# Shaping a minibinder for a SnoaL-like polyketide cyclase

Our target was a SnoaL-like polyketide cyclase from Actinomycetes.

Target sequence: MPTPAEARRLVHHFTEAFNTGNLAHLDECIAEDYVQHNPDVPPGRAGLRGTVTRWRSFVTDLRVHADDVIAGEQRVVARLTVTGRQTGPLLGLPVTGRSFSLGIIDIWRIADGRFAEHWDEMDLLGLHRQLGLLPDRPESAR

Starting binder: MSEERKKETVEEAIRRLEEKGYEVVEVWMGNDDEAFIMAFYPTEDVKDADDEDVEFVVFKVKINEEGEIEKIEVVDGEEVQ

Predicted starting complex, target first:
């Protein structure tokens, strides 16, 4: 069972990979055969390296902040906030140049002191709204 | 600009990067006036995209109204000198 300190250390390395671009952080927190349930992220540590690079390339001033870190039995949960300006085709979306704040819940299974398996949920509706990719509301519904 | 014209232009950009020694890993077409190319520079110690020490570079290709490469710039990573 991960301690709260161990959970925070692992999440710190995860977020620092995004925030600094130093992919060695992923060696500290991600298992080589990392099982991925997010269909937009290829499997393994290698798949996550590519994903970090894509987010950094498509988001100017990218910041990933862990708002909450919860340690459970063989599990770590983090509530993350991701901010920046969308300057590339993030998640296959049209380039808008707009700033956003995206809430993400990450859930990991821990094995051998590293994240071994990953699930997430993202506030994609909120992201689409902030990027201007949703239909306008009828005027009378304001 | 047609999708076929844009693909030809992006393949030209890929060829230019490969001539400089890069290996291209992934391409995203983006909006009509741009594309994005992720690549790395192979060395004796880093021979493919799955190597532990790989350092990626992402290039943005700007494409003018005539479908020609206007500019190739780095948006993430460090270009090889």
């Amino acid at each position: 069972m991960p301690t709260p300190a161990e959970a925070r250390r692992l999440v710190h390395h995860f977020t620092e990979a995004f925030n600094t671009g130093n992919l060695a952080h992923l060696d500290e927190c991600i298992a080589e055969d990392y099982v991925q349930h997010n269909p937009d992220v290829p499997p393994g540590r290698a798949g996550l390296r590519g994903t970090v690079t894509r987010w950094r390339s498509f988001v100017t001033d990218l910041r990933v902040h862990a708002d909450d870190v919860i340690a459970g039995e063989q599990r770590v949960v983090a509530r993350l906030t991701v901010t920046g300006r969308q300057t590339g085709p993030l998640l296959g979306l049209p380039v808008t140049g707009r700033s956003f704040s995206l809430g993400i819940i990450d859930i990991w299974r821990i094995a051998d002191g590293r994240f071994a398996e990953h699930w997430d949920e993202m506030d994609l509706l909120g992201l689409h709204r902030q990027l201007g990719l949703l239909p306008d509301r009828p005027e009378s519904a304001r | 600009m047609s999708e076929e014209r844009k693909k030809e232009t992006v393949e030209e950009a890929i060829r230019r990067l490969e001539e400089k020694g890069y290996e291209v890993v992934e391409v995203w077409m983006g909006n009509d006036d741009e594309a994005f190319i992720m690549a790395f520079y192979p060395t004796e110690d880093v021979k493919d995209a799955d190597d532990e020490d790989v350092e990626f570079v992402v290039f943005k290709v700007k494409i003018n109204e005539e479908g020609e490469i206007e500019k190739i710039e780095v948006v993430d990573g460090e270009e090889v000198q």

Every structure I describe came from a model, and every effect on binding was predicted from those structures rather than measured.

## Round 1: E26K/E52R/V54I

We began with three mutations. The binder's Glu26 formed a salt bridge with target Arg54, its Glu52 sat near the like-charged target Asp27, and its Val54 grazed target Leu23 and Arg49. From what the model said, E26K/E52R/V54I likely diminished binding greatly. The variant could not be placed reliably. I suspect the charge reversals, particularly a lysine facing an arginine.

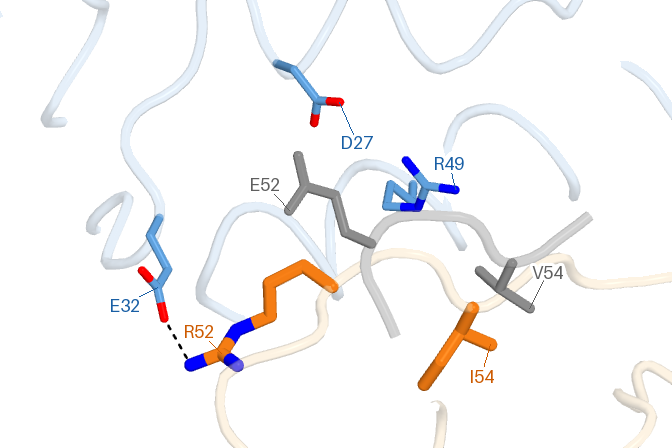
E52R/V54I near target Asp27, Glu32 and Arg49, with old side chains gray, new ones orange and target residues blue. Only one of the repeated predictions is pictured each time, with dashes for its possible hydrogen bonds; the text follows the consensus of the predictions, so the two can differ.

## Round 2: E52Y/V54L/F56L

The same binder loop changed again, now including Phe56, which rested against target Arg49 and Thr53. As I read the prediction, E52Y/V54L/F56L was a large loss for binding. No dependable arrangement emerged. Losing the ring at 56 may have mattered, but I cannot separate it from the other mutations.

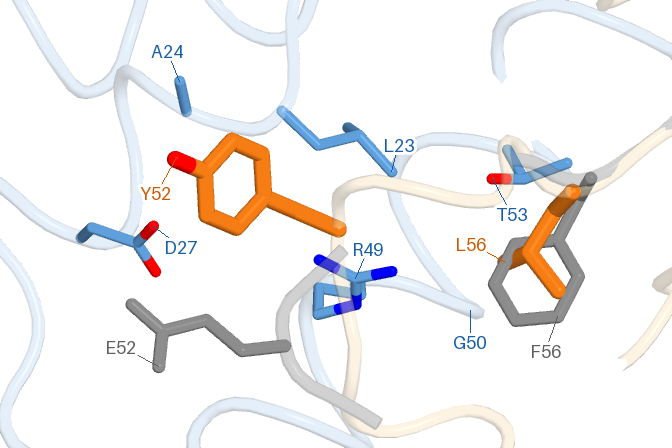
E52Y/F56L near target Asp27, Arg49 and Thr53.

## Round 3: W28F/N31Y/E52F

Binder Trp28 lay against target Arg54, Phe58 and Pro89, while binder Asn31 touched target Val95 and hydrogen-bonded to its backbone. Once both were replaced along with Glu52, binding was expected to fall sharply relative to the current lead. The complex became too uncertain to blame any one mutation.

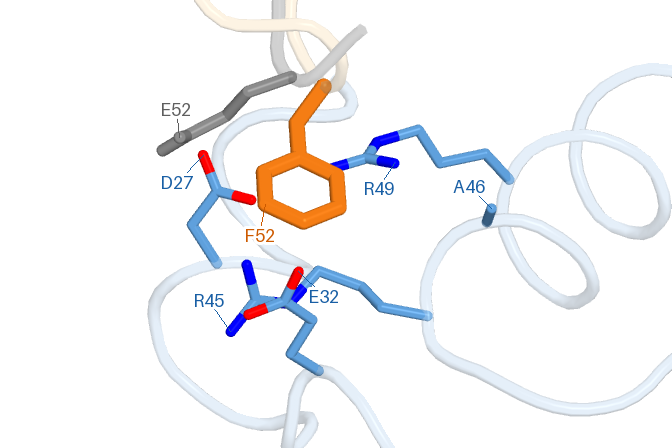
E52F, overlaid on the earlier pose, near target Asp27, Arg45 and Arg49.

## Round 4: E34Y

Glu34, on the binder's second strand, only brushed target Val95. Against the target, the E34Y form was predicted to perform far worse than the current lead. The tyrosine found no lasting partner, and binder Val75 lost touch with target Ser57. Those small changes hardly explained so large a drop.

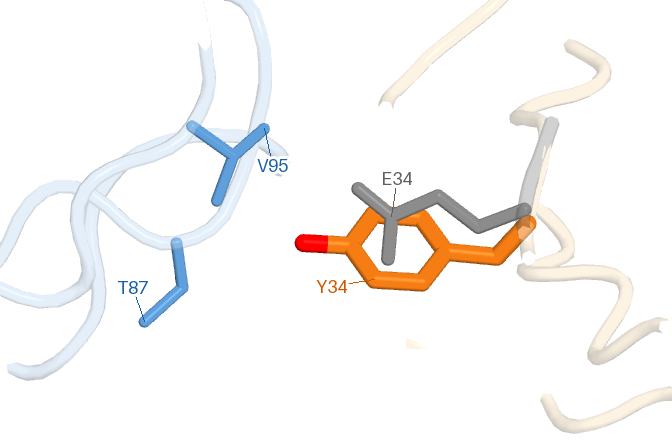
E34Y beside target Thr87 and Val95.

## Round 5: E26Q

Here the binder's salt bridge partner for target Arg54 became a neutral amide of similar size. According to the model, E26Q likely weakened binding severely. The binder no longer docked convincingly. Since the shape barely changed, I infer that the negative charge mattered.

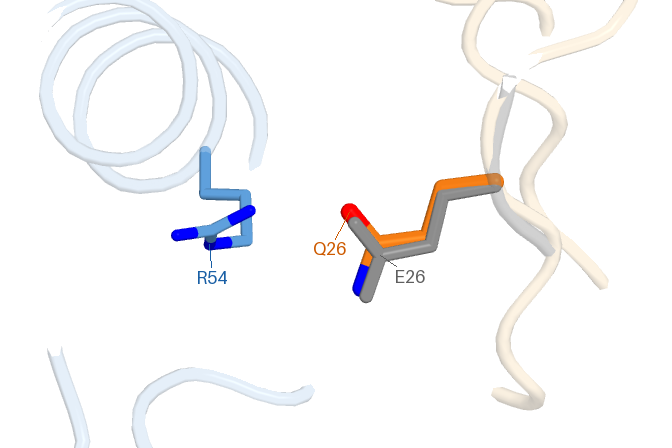
E26Q, overlaid on the earlier pose, beside target Arg54.

## Round 6: F36L

Phe36, on the binder's second strand, nestled against target Phe58, Gly88 and Pro89. The way I saw it, F36L was a major predicted loss. The model offered no trustworthy placement. Leucine is also hydrophobic, so this patch probably needed the broad, flat face of a ring.

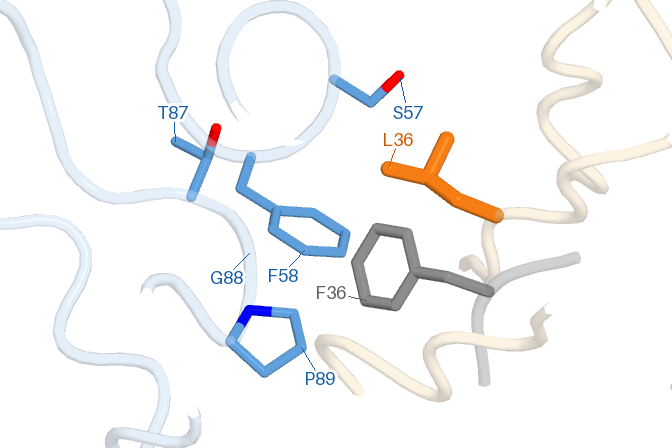
F36L beside target Phe58, Gly88 and Pro89.

## Round 7: E34R

We returned to binder Glu34, at the fringe of target Val95. With E34R, binding was expected to drop far below that of the current lead. There was no credible complex to inspect. Perhaps the acid helped attract an arginine-rich site, though its direct contacts offered no explanation.

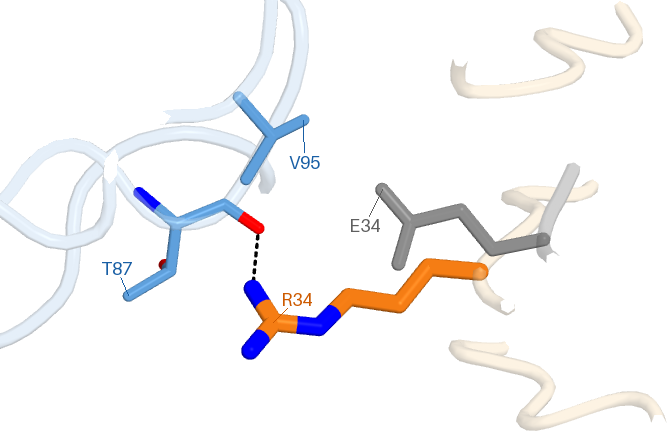
E34R beside target Thr87 and Val95.

## Round 8: N31V

Asn31 reached from a binder loop to hydrogen-bond with the backbone of target Val95. The N31V form performed worse than the current lead in the prediction.

Valine only skimmed target Thr87, Val95 and Gly97, and the binder shifted. It gained some contacts, but its Trp28 left target Arg54, and its Phe36 left target Phe58 and Gly88. A valine side chain cannot hydrogen-bond, so I suspect that bond had kept the binder aligned.

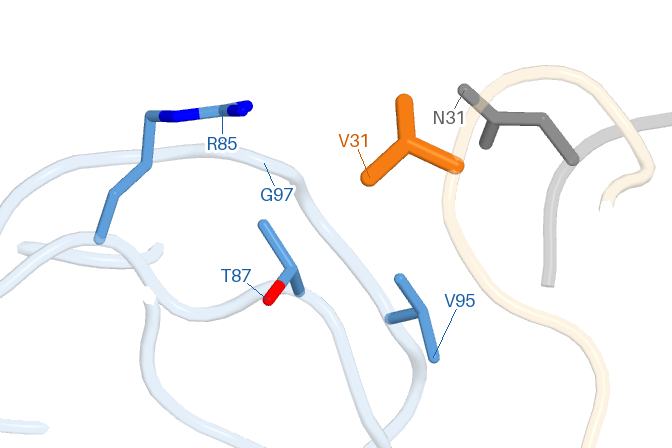
N31V near target Thr87, Val95 and Gly97, with the old binder overlaid on the new pose.

## Round 9: V75I

Val75, on the binder's fourth strand, leaned on target Ser57. From what the model said, V75I likely enhanced binding, and it became the current lead. Isoleucine touched the same serine, and its extra carbon may simply have filled the space better.

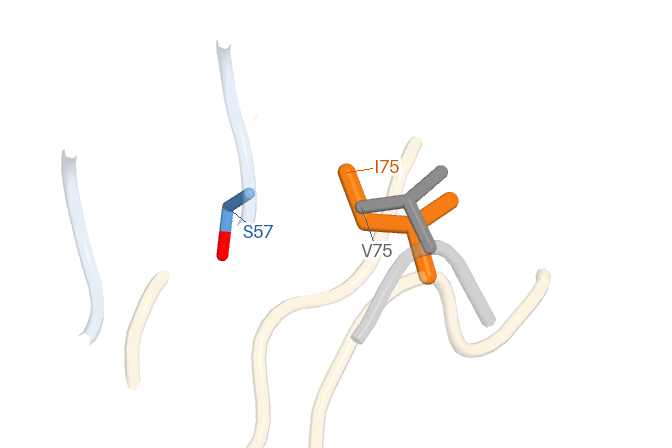
V75I beside target Ser57.

## Round 10: F36Y/V54A/D76L

Binder Phe36 covered target Phe58, Gly88 and Pro89, binder Val54 grazed target Arg49, and binder Asp76 formed a salt bridge with target Arg56. To my eye, F36Y/V54A/D76L was a predicted gain, and all three were carried forward.

Tyr36 kept the ring's packing and added a hydrogen bond to the backbone of target Thr87. Ala54 made a backbone hydrogen bond to target Arg49, and Leu76 settled against target Thr53 and Arg56. Binder Asp50 also met target Ala46. A closer-fitting loop and new packing may have outweighed the lost salt bridge, but no mutation was tested alone.

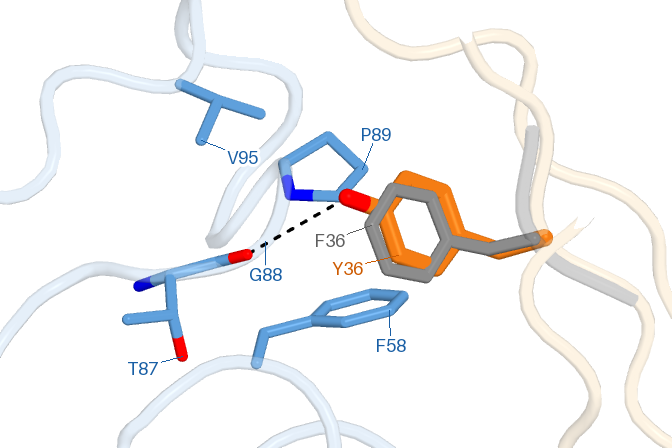
F36Y near target Phe58, Thr87, Gly88 and Pro89.

## Round 11: E34S/E52Y/A54G

Binder Glu52, though still near target Asp27, now formed a salt bridge with target Arg45. Both it and Ala54 made backbone hydrogen bonds to target Arg49, while binder Glu34 brushed target Val95. Once E34S/E52Y/A54G was considered, binding was expected to decrease relative to the current lead.

Tyr52 kept the backbone bond without the salt bridge, Gly54 lost its bond, and Ser34 had no steady partner. The binder shifted, pairing its Glu55 with target Arg56 but pulling its Asn31 off target Val95. The new contacts apparently did not repay the losses.

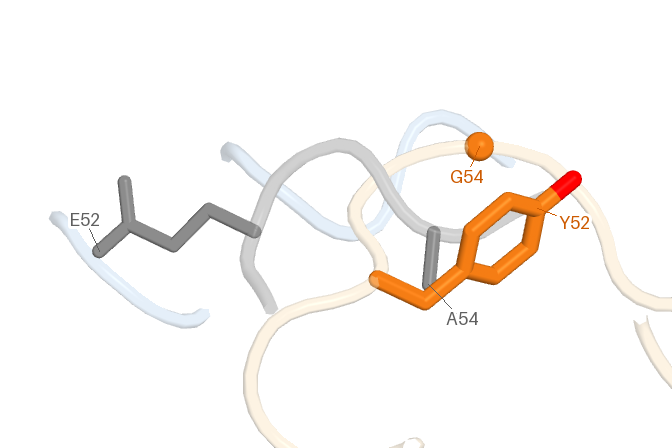
E52Y/A54G, with the old binder overlaid on the new pose and no target residue near enough to show.

## Round 12: D50F/D53M/F56Q

In that binder loop, Asp50 touched target Ala46, Asp53 grazed target Arg49, and Phe56 covered target Arg49 and Thr53. The D50F/D53M/F56Q form was computed to perform far worse than the current lead. Its placement was unresolved. Removing two acids near arginines, or the ring at 56, could have been responsible.

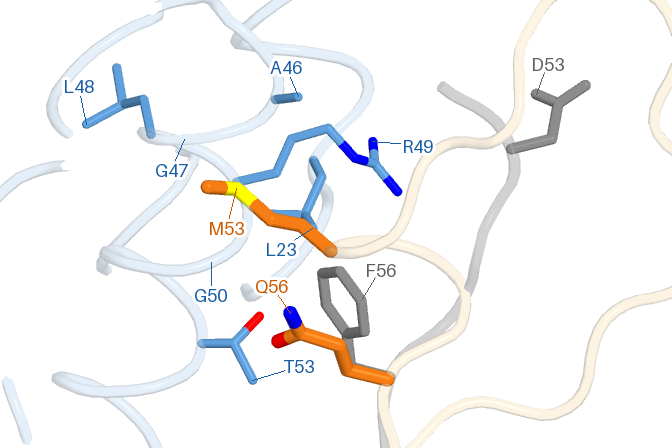
D53M/F56Q, overlaid on the earlier pose, near target Ala46, Arg49 and Thr53.

## Round 13: E26D

This mutation shortened the binder acid that paired with target Arg54. By the model's account, E26D likely had little effect on binding, and the current lead kept Glu26. Aspartate made no persistent contact. Set beside E26Q, this suggested that negative charge here counted for more than the salt bridge itself.

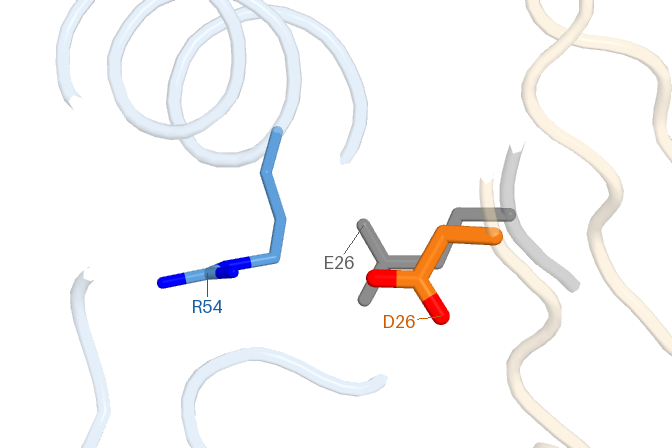
E26D beside target Arg54.

## Round 14: G30K

Gly30, in a binder loop, lay just within reach of target Pro89. As I read it, G30K was a heavy predicted loss.

Lysine contacted target Pro89, Gly92 and Leu93 and hydrogen-bonded to the Gly92 backbone. Other contacts appeared too, but binder Asn31 lost its hold on target Val95. I suspect that anchor was worth more than the additions.

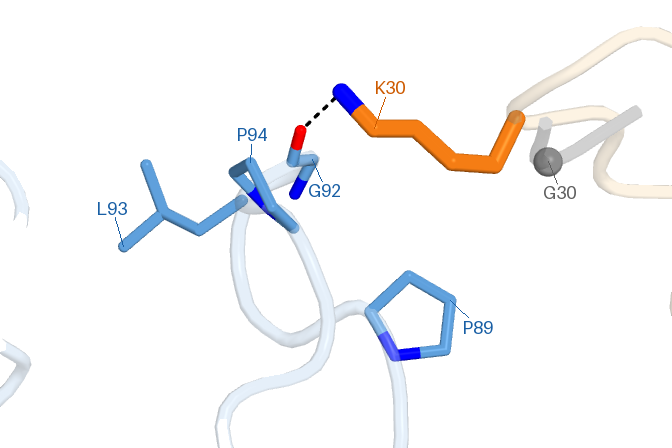
G30K near target Pro89, Gly92 and Leu93, with the old binder overlaid on the new pose.

## Round 15: W28F/Y36F/K60R

Binder Trp28 now touched target Arg54 and Phe58, binder Tyr36 covered its patch and bonded to target Thr87, and binder Lys60 had no regular partner. With W28F/Y36F/K60R, binding was expected to increase, and this became the current lead.

Phe28 kept both contacts and also reached target Pro89. Phe36 retained the packing without the hydrogen bond, and Arg60 remained unengaged. The smaller ring at 28 may have fitted better, though the credit cannot be divided. Evidently the hydroxyl at 36 was dispensable here, and W28F, part of the round 3 loss, could work in different company.

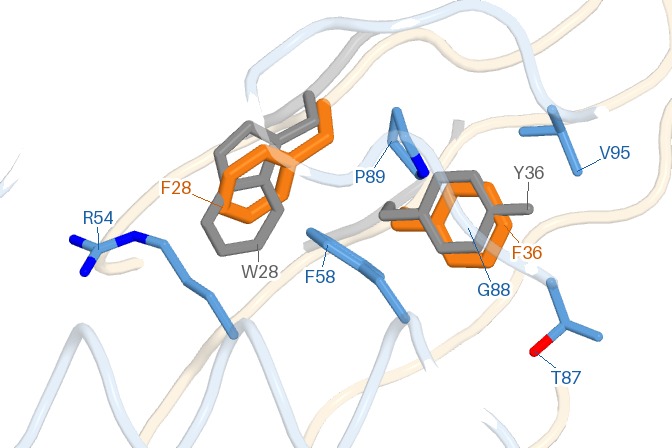
W28F/Y36F near target Arg54, Phe58 and Pro89.

## Round 16: G30P/F36R/D53L

Binder Gly30 skimmed target Pro89 and Val95, binder Phe36 covered target Phe58, Gly88 and Pro89, and binder Asp53 grazed target Arg49. The G30P/F36R/D53L form was predicted to fare far worse than the current lead. No reliable complex emerged. A charge on that nonpolar patch was one plausible cause, and proline constraining the loop was another.

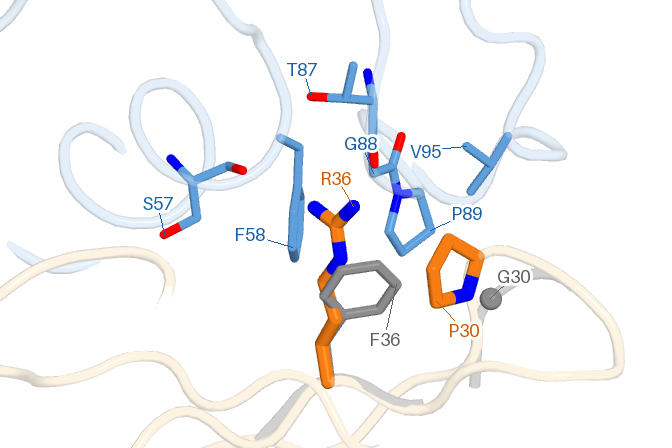
G30P/F36R, overlaid on the earlier pose, near target Phe58, Pro89 and Val95.

## Round 17: E52V/F56M/L76I

Binder Glu52 engaged target Arg45 and Arg49, binder Phe56 lay on target Arg49 and Thr53, and binder Leu76 spanned target Thr53 and Arg56. From what the model said, E52V/F56M/L76I likely reduced binding greatly.

Val52 disengaged, Met56 kept only target Thr53, and Ile76 only target Arg56. Binder Ala54 also lost its bond to target Arg49, so a loosened grip on that arginine probably contributed.

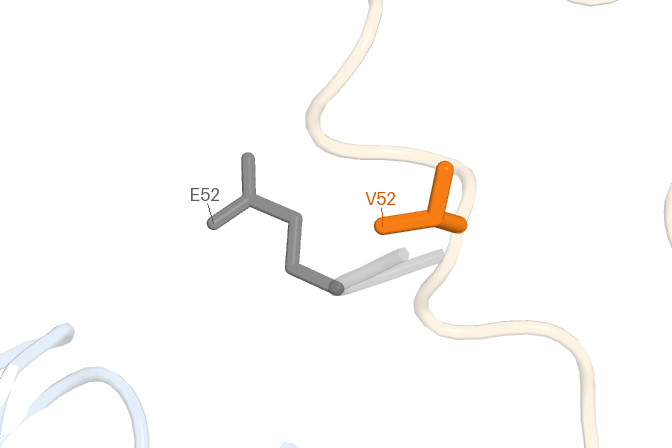
E52V, with the old binder overlaid on the new pose and no target residue near enough to show.

## Round 18: E26Q/D51Y/L76Y

Binder Glu26 paired with target Arg54, binder Asp51 brushed target Arg49, and binder Leu76 rested on target Thr53 and Arg56. The way I saw it, E26Q/D51Y/L76Y was a large predicted loss. The model could not position the variant with confidence. E26Q had been damaging alone, so we learned little about either tyrosine.

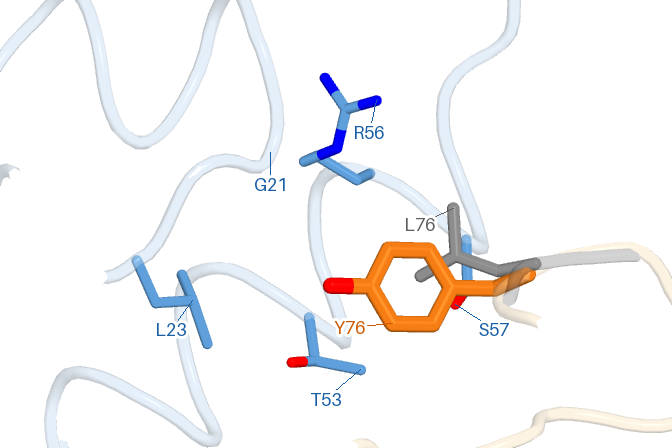
L76Y, overlaid on the earlier pose, near target Thr53, Arg56 and Ser57.

## What the predictions favored

The best design came from round 15 and carried W28F/V54A/K60R/V75I/D76L, with position 36 back at phenylalanine. It was predicted to bind far better than the start, through a confidently modelled interface.

Final binder: MSEERKKETVEEAIRRLEEKGYEVVEVFMGNDDEAFIMAFYPTEDVKDADDEDAEFVVFRVKINEEGEIEKIEVILGEEVQ

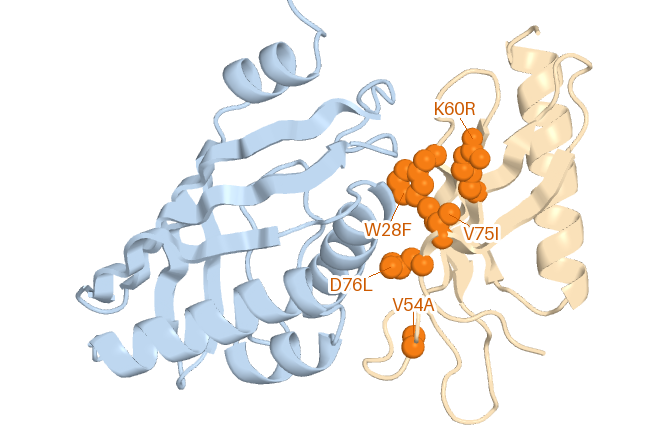
The final complex, with the target pale blue, the binder pale orange and side chains that differ from the start as orange spheres.

So what did this target want? The predictions favored aromatic rings at binder positions 28 and 36, against target Phe58 and Pro89, and at 56, against target Arg49 and Thr53. Along the target's helix they favored hydrophobic binder side chains: Ile75 and Leu76, alongside Met38 and Val58, which were never varied.

Around that core, they favored binder Asn31 bonding to the backbone of target Val95, an acid at 26 near target Arg54, and a loop whose Glu52 and Ala54 held target Arg45 and Arg49. The evidence for positions 28, 52, 54, 56 and 76 came only from combined mutations.

They argued against removing the ring at binder position 36, neutralizing 26, replacing Glu34 despite its slight contact, or gaining new contacts at the expense of the Asn31 anchor.